# Side-chain changes in a minibinder designed against CheD

The starting design was a 94-residue minibinder that laid two helices and their connecting loop against the chemotaxis protein CheD of Desulfovibrio aminophilus.

Target sequence: MNAILSPEGFPVQHLGIGEGGVFETPARVHVLLGSCVAVTFHSPSRGIGATFHALLPSRAEFARQGQDDGPFRYVDSAISELLSRLRGLRCMADLEVKVFGGANSLVQGEFGIGMKNVRTAFASLALSGLRVSASNVGGTRGRKLVFLPSSGEVYMKVLSETPVSGMTASLNRCPLGKP

Starting design: MNKIKLIIFIILFIILSREVMKDLNKLMEFAQRNRERMDREQEQRKNDGEDDGYIRIEPDEEFYRIEELYKRVMKRKHIVKQIIMMMMKEKKKQ

Predicted complex (target, then binder):
């Protein structure tokens, strides 16, 4: 039995594309990442964590006119939104930050949307004065994450290789973070 | 006239923005090498034993070795933001 997948008493929440939030109570947050990026935030002193599952790098660059997708579909707006909420909760003094995802097809390489998501995450975090303490980004394989917001722990599994054609399609649309 | 101030701000913005891009590229190269190291370690564990395939991602000592680079990116990004604000103020005065 894998204890990290079924900790007793902790509710399970699956975080889909364009979803995110702050978790003030214990939870097991599952995220499935292809080209999408997740950033985890944790305040050890407050026992509060936050994360999001973003599809595209920048709201200004990628949002279409008249479309209100909320803040968590884009990496830069997702980071700004969660930091605003964490600042309101007075969690900013001891935030620990980790970055995951951003896989690309072999054809796209470093020019793919996955690495652009990663670059945007690091740039946005640096602009906010936050240091990344751990990451697993890029490459060609998807990832499953289990984030425990109360402790800040992140468990990660690298998914098996997929055919190049299937990987390209999956990475461009980022798999749904199944509940 | 405020035109000289605005030109100076534009030049500073260009210079600092190029330096931030260079530093960000170095951070991206580090992040990629860090992933490759983790992949090799995970493959080694797979050869040594069976588990559910999940690993705990802990704070990484290698990120402390690039602390000066990360601090420089943060400082320069902040300065670029301040230059943008000053340029907006100078345009508003005109």
């Amino acid at each position: 039995m894998n204890a990290i997948l079924s900790p007793e008493g902790f509710p399970v929440q699956h975080l889909g594309i364009g979803e995110g939030g702050v978790f003030e109570t214990p939870a097991r947050v599952h995220v499935l990442l292809g080209s999408c990026v997740a950033v985890t935030f944790h305040s050890p002193s407050r026992g509060i964590g936050a994360t999001f599952h973003a599809l595209l790098p920048s709201r200004a660059e990628f949002a279409r006119q008249g479309q209100d997708d909320g803040p968590f579909r884009y990496v830069d707006s997702a980071i700004s939104e969660l930091l605003s909420r964490l600042r309101g909760l007075r969690c900013m003094a001891d935030l620990e930050v980790k970055v995951f995802g951003g896989a690309n097809s072999l054809v796209q390489g470093e020019f793919g949307i996955g690495m652009k998501n990663v670059r945007t995450a690091f740039a946005s975090l640096a602009l906010s004065g936050l240091r990344v303490s751990a990451s697993n980004v890029g490459g060609t394989r998807g990832r499953k994450l289990v984030f425990l917001p109360s402790s800040g722990e992140v468990y990660m599994k690298v998914l098996s290789e997929t055919p190049v054609s299937g990987m390209t399609a999956s990475l461009n649309r980022c798999p749904l973070g199944k509940p | 006239m405020n035109k000289i101030k605005l030109i100076i701000f534009i030049i500073l913005f260009i210079i600092l923005s190029r330096e931030v891009m260079k530093d960000l590229n170095k951070l991206m190269e580090f992040a990629q090498r860090n992933r490759e190291r983790m992949d090799r370690e995970q493959e080694q564990r797979k050869n040594d034993g069976e588990d559910d395939g999940y690993i705990r991602i802990e704070p990484d000592e290698e990120f402390y070795r690039i602390e000066e680079l990360y601090k420089r990116v943060m400082k320069r990004k902040h300065i670029v933001k301040q230059i943008i604000m000053m340029m907006m103020k100078e345009k508003k005065k005109q």

The binder's first helix rested on the target helix around Phe122 and placed its own Arg35 beside target residues Asn136 to Gly139. The loop formed backbone hydrogen bonds with a CheD strand at Val154 and Met156, while the second helix covered target residues Ala126 to Ala134. All structures and binding outcomes were computed, and experiments might show otherwise.

Each candidate was built from, and compared with, the working design, the best obtained so far. Residues below belong to the binder unless assigned to CheD, the target.

## Y54F+E58A+F63V+Y70R

Following Y54F+E58A+F63V+Y70R, predicted binding was essentially unaltered. Phe54 kept most of the tyrosine's packing, whereas Val63 only grazed the target and Arg70 lost the hydrogen bond to CheD Leu130. New contacts from Leu27, Leu69 and Val73 may have compensated. The starting design was retained.

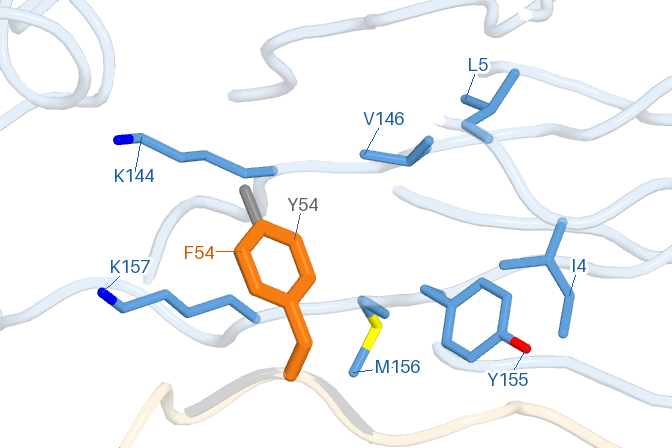
Y54F beside CheD Val146, Tyr155 and Lys157, with the old side chain gray, the new one orange and target residues blue. Here and below, any dashes link polar atoms that lie close in one sampled model; some don't hold up in repeat predictions, and the text doesn't count them.

## L24A+Y70M

The L24A+Y70M candidate was predicted to be much the weaker binder and was discarded. Ala24 scarcely reached CheD Phe122 and Ala123, and Met70, lacking a hydroxyl, lost the bond to the backbone of target Leu130. That bond had also disappeared in the previous candidate, making the shortened residue 24 the likelier cause.

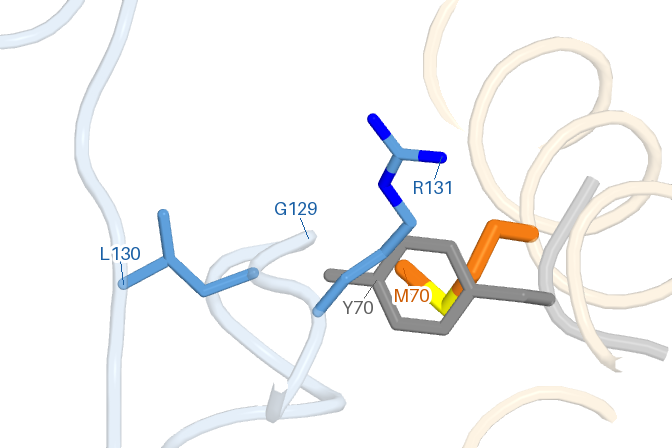
Y70M near CheD Leu130 and Arg131, with the old binder laid onto the new pose.

## R35Q+K77F

The modelled effect of R35Q+K77F on binding was a large reduction, and neither mutation was kept. Arg35 had lain against CheD Asn136, Gly138 and Gly139 and hydrogen-bonded to the target backbone at Val137; glutamine preserved only the first contact. Phe77 met target Leu127 as lysine had, so suspicion fell mainly on position 35.

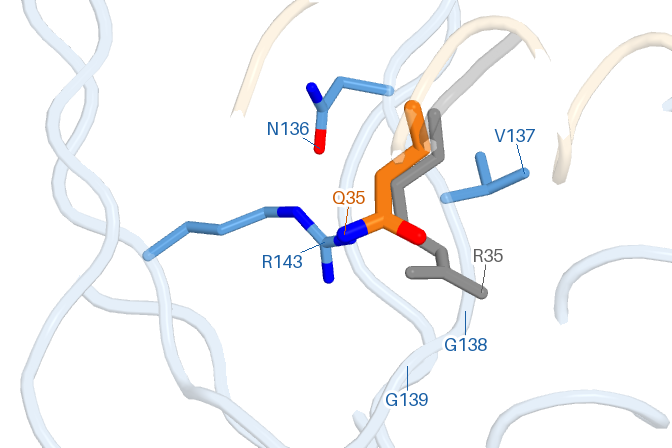
R35Q beside CheD Asn136 to Gly139 and Arg143.

## R35H+R56Y+D60A

Introducing R35H+R56Y+D60A sharply decreased predicted affinity, and the starting design stood. In a shifted pose, His35 bonded to CheD Arg143 instead of Val137. Tyr56 gave up the salt bridge to target Glu153, and Ala60 lost the backbone pairing with target Ser133.

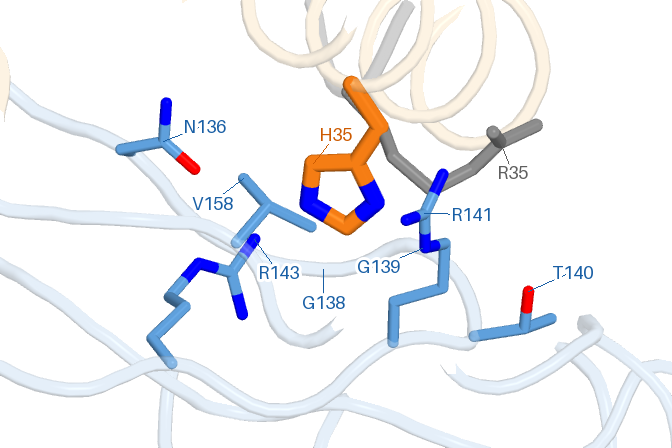
R35H near CheD Gly139, Arg141 and Arg143, with the old binder laid onto the new pose.

## Y54V+F63W+K81R

In simulations, the Y54V+F63W+K81R candidate bound about as favorably as the working design, which was kept. The small Val54 reached only CheD Tyr155 and Lys157. Trp63 extended to target Phe122 and Arg81 to target Leu127, possibly offsetting the lost packing.

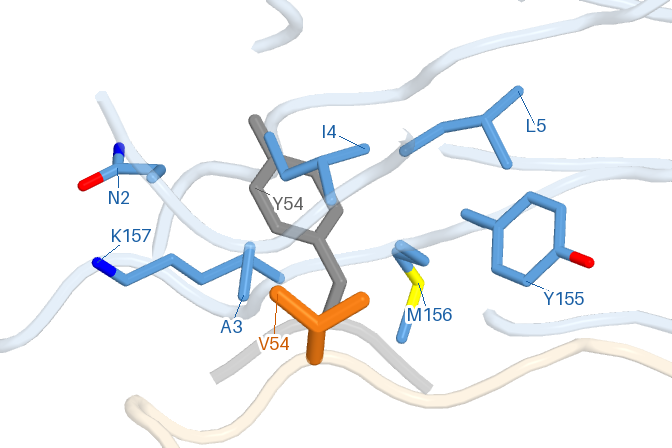
Y54V beside CheD Ile4, Leu5, Tyr155 and Lys157.

## Y54L+E67R

Following Y54L+E67R, computed binding was much the same, and neither mutation was adopted. Leu54 held CheD Tyr155 to Lys157 but released target Ile4, Leu5 and Val146, again suggesting that a ring was dispensable. Residue 67 merely brushed target Arg131, whichever charge it carried.

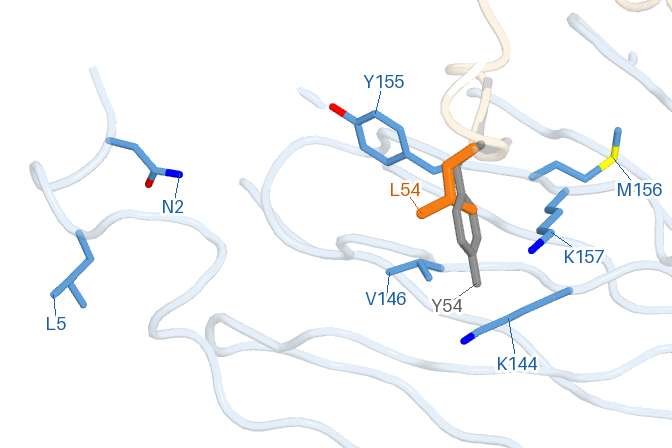
Y54L beside CheD Val146 and Tyr155 to Lys157.

## N34G+R35K+M38I+I55D

The N34G+R35K+M38I+I55D candidate was by far the weaker binder in prediction and was dropped. It could not be placed reliably, so its contacts were unknown. Glycine may have destabilized the helix, lysine may have failed to reproduce arginine's hydrogen bonding, or aspartate may have suited CheD Met156 poorly.

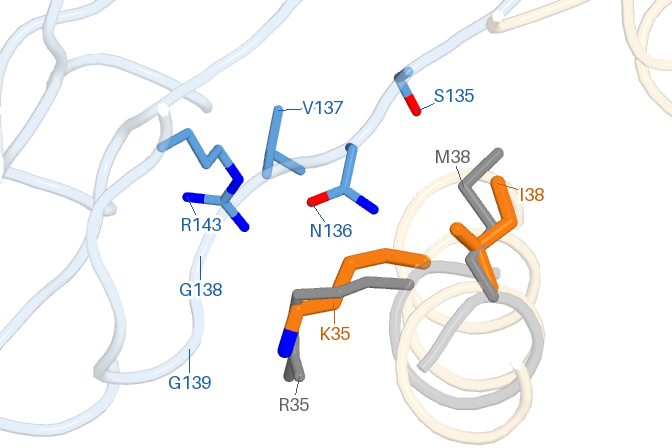
R35K+M38I with CheD Ser135 to Gly139 and Arg143.

## N34L+R35G

The predicted effect of N34L+R35G was a reduction in binding, leaving the starting design in place. Gly35 made a backbone hydrogen bond to CheD Asn136 but had no side chain to replace the arginine's packing. Leu34 found no lasting partner.

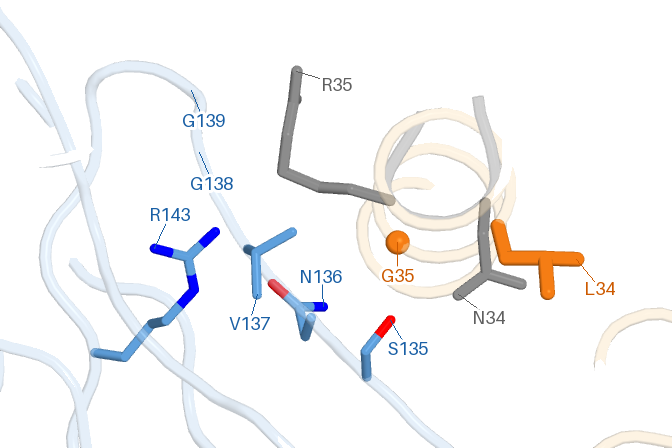
N34L+R35G beside CheD Ser135 to Gly139.

## N25D+R56L

Introducing N25D+R56L increased predicted affinity, and this candidate became the working design. Where Asn25 had made no stable contact, Asp25 formed a salt bridge with CheD Arg119. Leu56 lost the bridge to target Glu153 but still lay against that residue and target Tyr155. Either the new charge pair or the more hydrophobic packing could have been responsible.

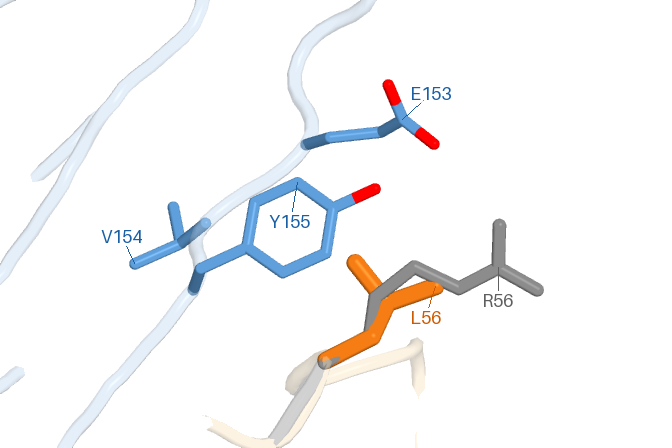
R56L beside CheD Glu153 to Tyr155.

## M21D+D25S+E62P

In simulations, M21D+D25S+E62P bound about as well as the new working design and was not carried forward. Asp21 took over the salt bridge to CheD Arg119, to which Ser25 hydrogen-bonded, suggesting that the charge could move by a helical turn. Pro62 stayed off the interface.

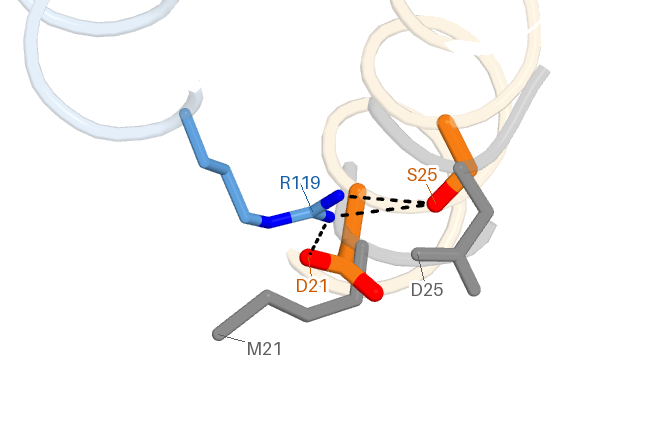
M21D+D25S beside CheD Arg119.

## L24I+L27I+Y54R+I57S

Following L24I+L27I+Y54R+I57S, predicted binding was little altered, and the working design stood. Ile24 still met CheD Ala123, Ile27 reached target Phe122, and Arg54 traded broad packing for a salt bridge with target Glu153. Ser57 lost the isoleucine's packing and backbone bonds. The pose shifted, with Gly53 replacing Ile55 opposite target Met156, which perhaps absorbed the losses.

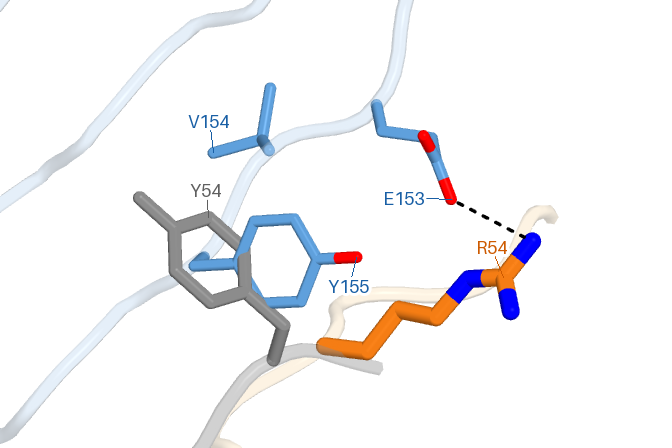
Y54R near CheD Glu153 and Tyr155, with the old binder laid onto the new pose.

## D39L+Q42N+L56F+M74E

The D39L+Q42N+L56F+M74E candidate was computed to bind far more weakly and was rejected. Leu39 forfeited a salt bridge with CheD Arg141, and Asn42 withdrew from target Val158, while Phe56 kept the leucine's partners. Glu74 lost the methionine's packing against target Ala126 and Gly129, a patch probably ill suited to charge.

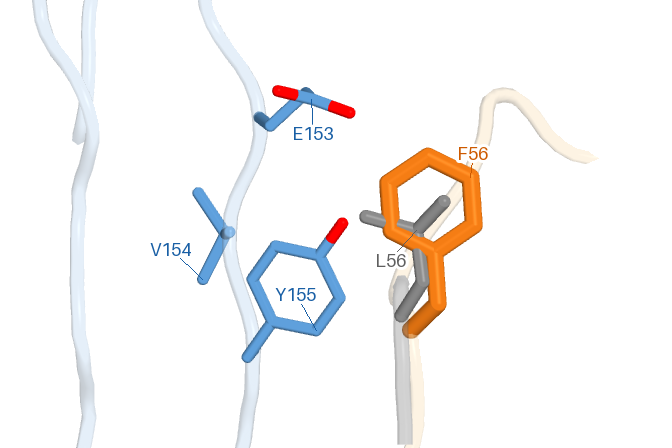
L56F beside CheD Glu153 to Tyr155.

## Q42S+Y54W+E67N+M74F

The modelled effect of Q42S+Y54W+E67N+M74F was an improvement in binding, and all four mutations entered the working design. The larger ring of Trp54 added CheD Lys144 and Leu145 to the tyrosine's partners. Asn67 gained a hydrogen bond to the backbone of target Val132, and Phe74 covered the nonpolar target residues Ala123, Ala126 and Leu127. Ser42 lost contact with target Val158. No single mutation could be credited.

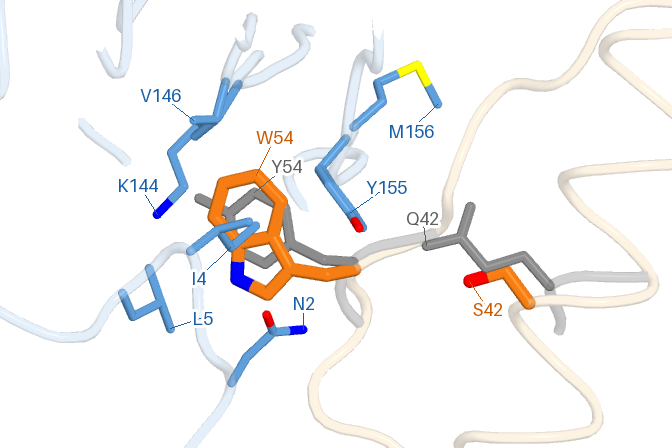
Q42S+Y54W with CheD Ile4, Lys144, Val146 and Tyr155.

## L27K+R35Q+N67L+E68Y

Introducing L27K+R35Q+N67L+E68Y greatly decreased predicted affinity, so none was retained. Lys27 left CheD Phe122, Leu67 lost the bond to target Val132, and Tyr68 lost a salt bridge with target Arg131. Gln35 kept the bond to target Val137 this time, but again missed target Gly138 and Gly139.

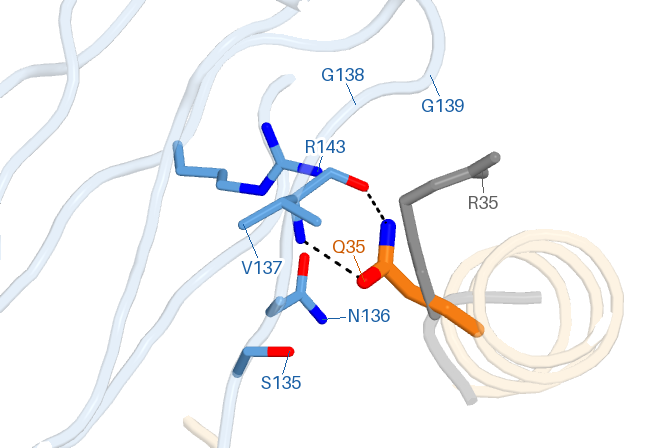
R35Q beside CheD Ser135 to Gly139 and Arg143.

## R33K+D60E+F63T

In simulations, R33K+D60E+F63T bound about as favorably as the working design and did not replace it. Thr63 abandoned the phenylalanine's extensive packing. Glu60 kept its backbone pairing with CheD Ser133 and added a bond to the target backbone at Ser135, perhaps in compensation. Residue 33 remained out of contact.

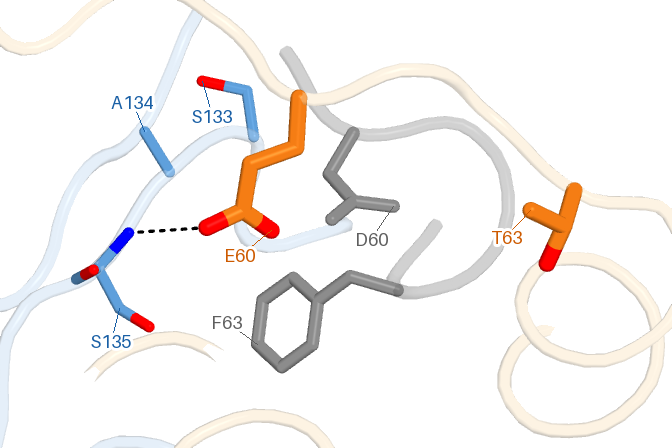
D60E+F63T near CheD Ser133 to Ser135, with the old binder laid onto the new pose.

## N47R+D51L+I55L

Following N47R+D51L+I55L, predicted binding was enhanced, and the candidate became the working design. Leu51 reached CheD Asn2, which the aspartate had not. Leu55 kept the backbone bond to target Met156 without its packing, and Arg47 had no lasting contact. These modest changes explained little, although new hydrogen bonds from Asp39 and Ser42 may have contributed.

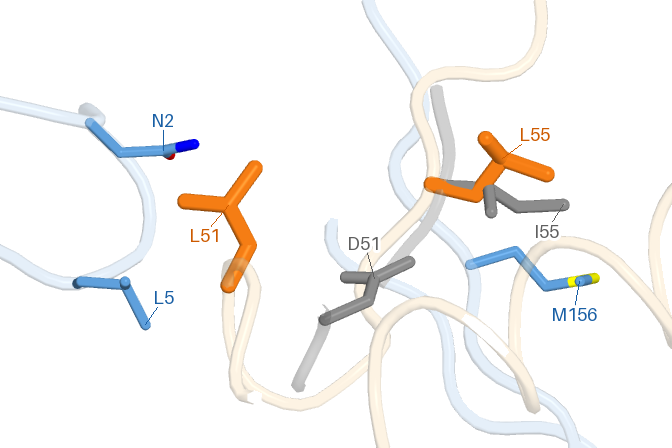
D51L+I55L with CheD Asn2, Leu5 and Met156.

## M21Y+L24V+K46Q

The M21Y+L24V+K46Q candidate was predicted to be much the weaker binder and was set aside. Tyr21 grazed CheD Ala123, Val24 added target Phe122 and Ala123, and Gln46 bonded to the backbone of target Val158. These gains did not explain the decline, though elsewhere Asp52 lost its salt bridge to target Lys157.

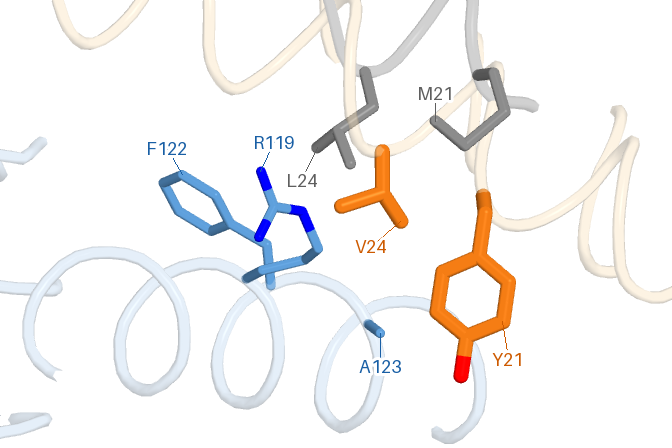
M21Y+L24V beside CheD Arg119, Phe122 and Ala123.

## M21Y+K81N

The computed effect of M21Y+K81N on binding was neutral, and the working design was kept. Neither position engaged the target stably before or after. Tolerance of Tyr21 here suggested that the preceding decline involved L24V, K46Q or both.

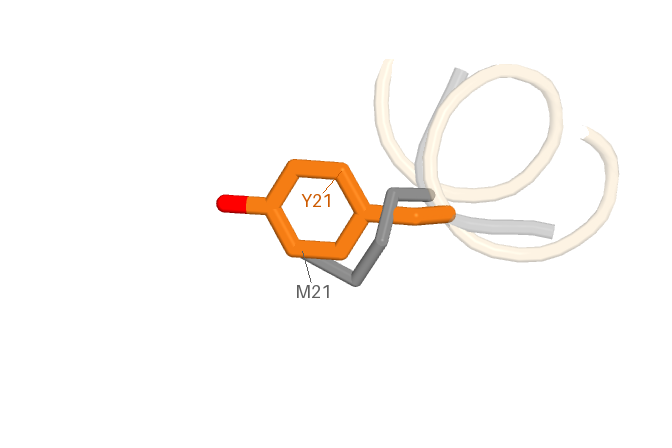
M21Y, with no target residue close enough to be drawn.

## The resulting design and what CheD favored

The best design carried N25D+Q42S+N47R+D51L+Y54W+I55L+R56L+E67N+M74F. It was predicted to bind far better than the starting design, with a confidently modelled interface.

Final design: MNKIKLIIFIILFIILSREVMKDLDKLMEFAQRNRERMDRESEQRKRDGELDGWLLIEPDEEFYRINELYKRVFKRKHIVKQIIMMMMKEKKKQ

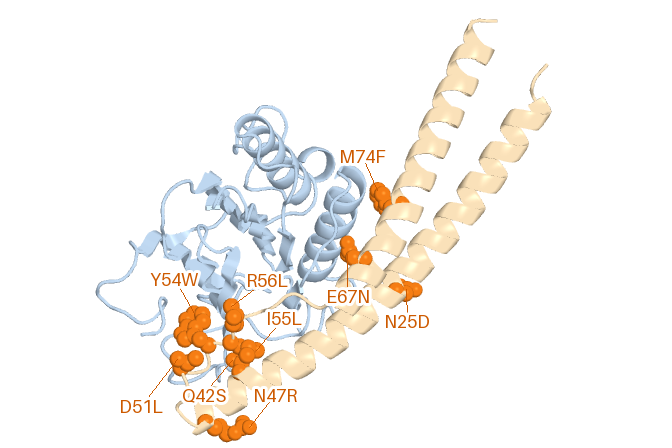
The final complex, with CheD pale blue, the binder pale orange and side chains that differ from the start as orange spheres.

On the first helix, the predictions favored arginine at position 35, lying along CheD Asn136 to Gly139 despite the nearby positive charge of target Arg143. Every candidate replacing it fared worse, although none changed it alone. They also favored an acidic residue at 25 or 21 facing target Arg119, and leucine or isoleucine at 24.

In the loop, the favored arrangement paired the backbone of residues 55 and 57 with the target strand, alongside leucines at 51 and 56 and tryptophan at the otherwise tolerant position 54. On the second helix, it combined a hydrogen-bonding Asn67, an acidic Glu68 opposite target Arg131 and a large hydrophobic residue at 74. Position 63 accepted varied side chains despite its extensive contacts.

The predictions argued against shortening residue 24, placing acidic residues at 55 or 74, or removing the acids at 39 and 68, though each warning rested on mutations made in combination.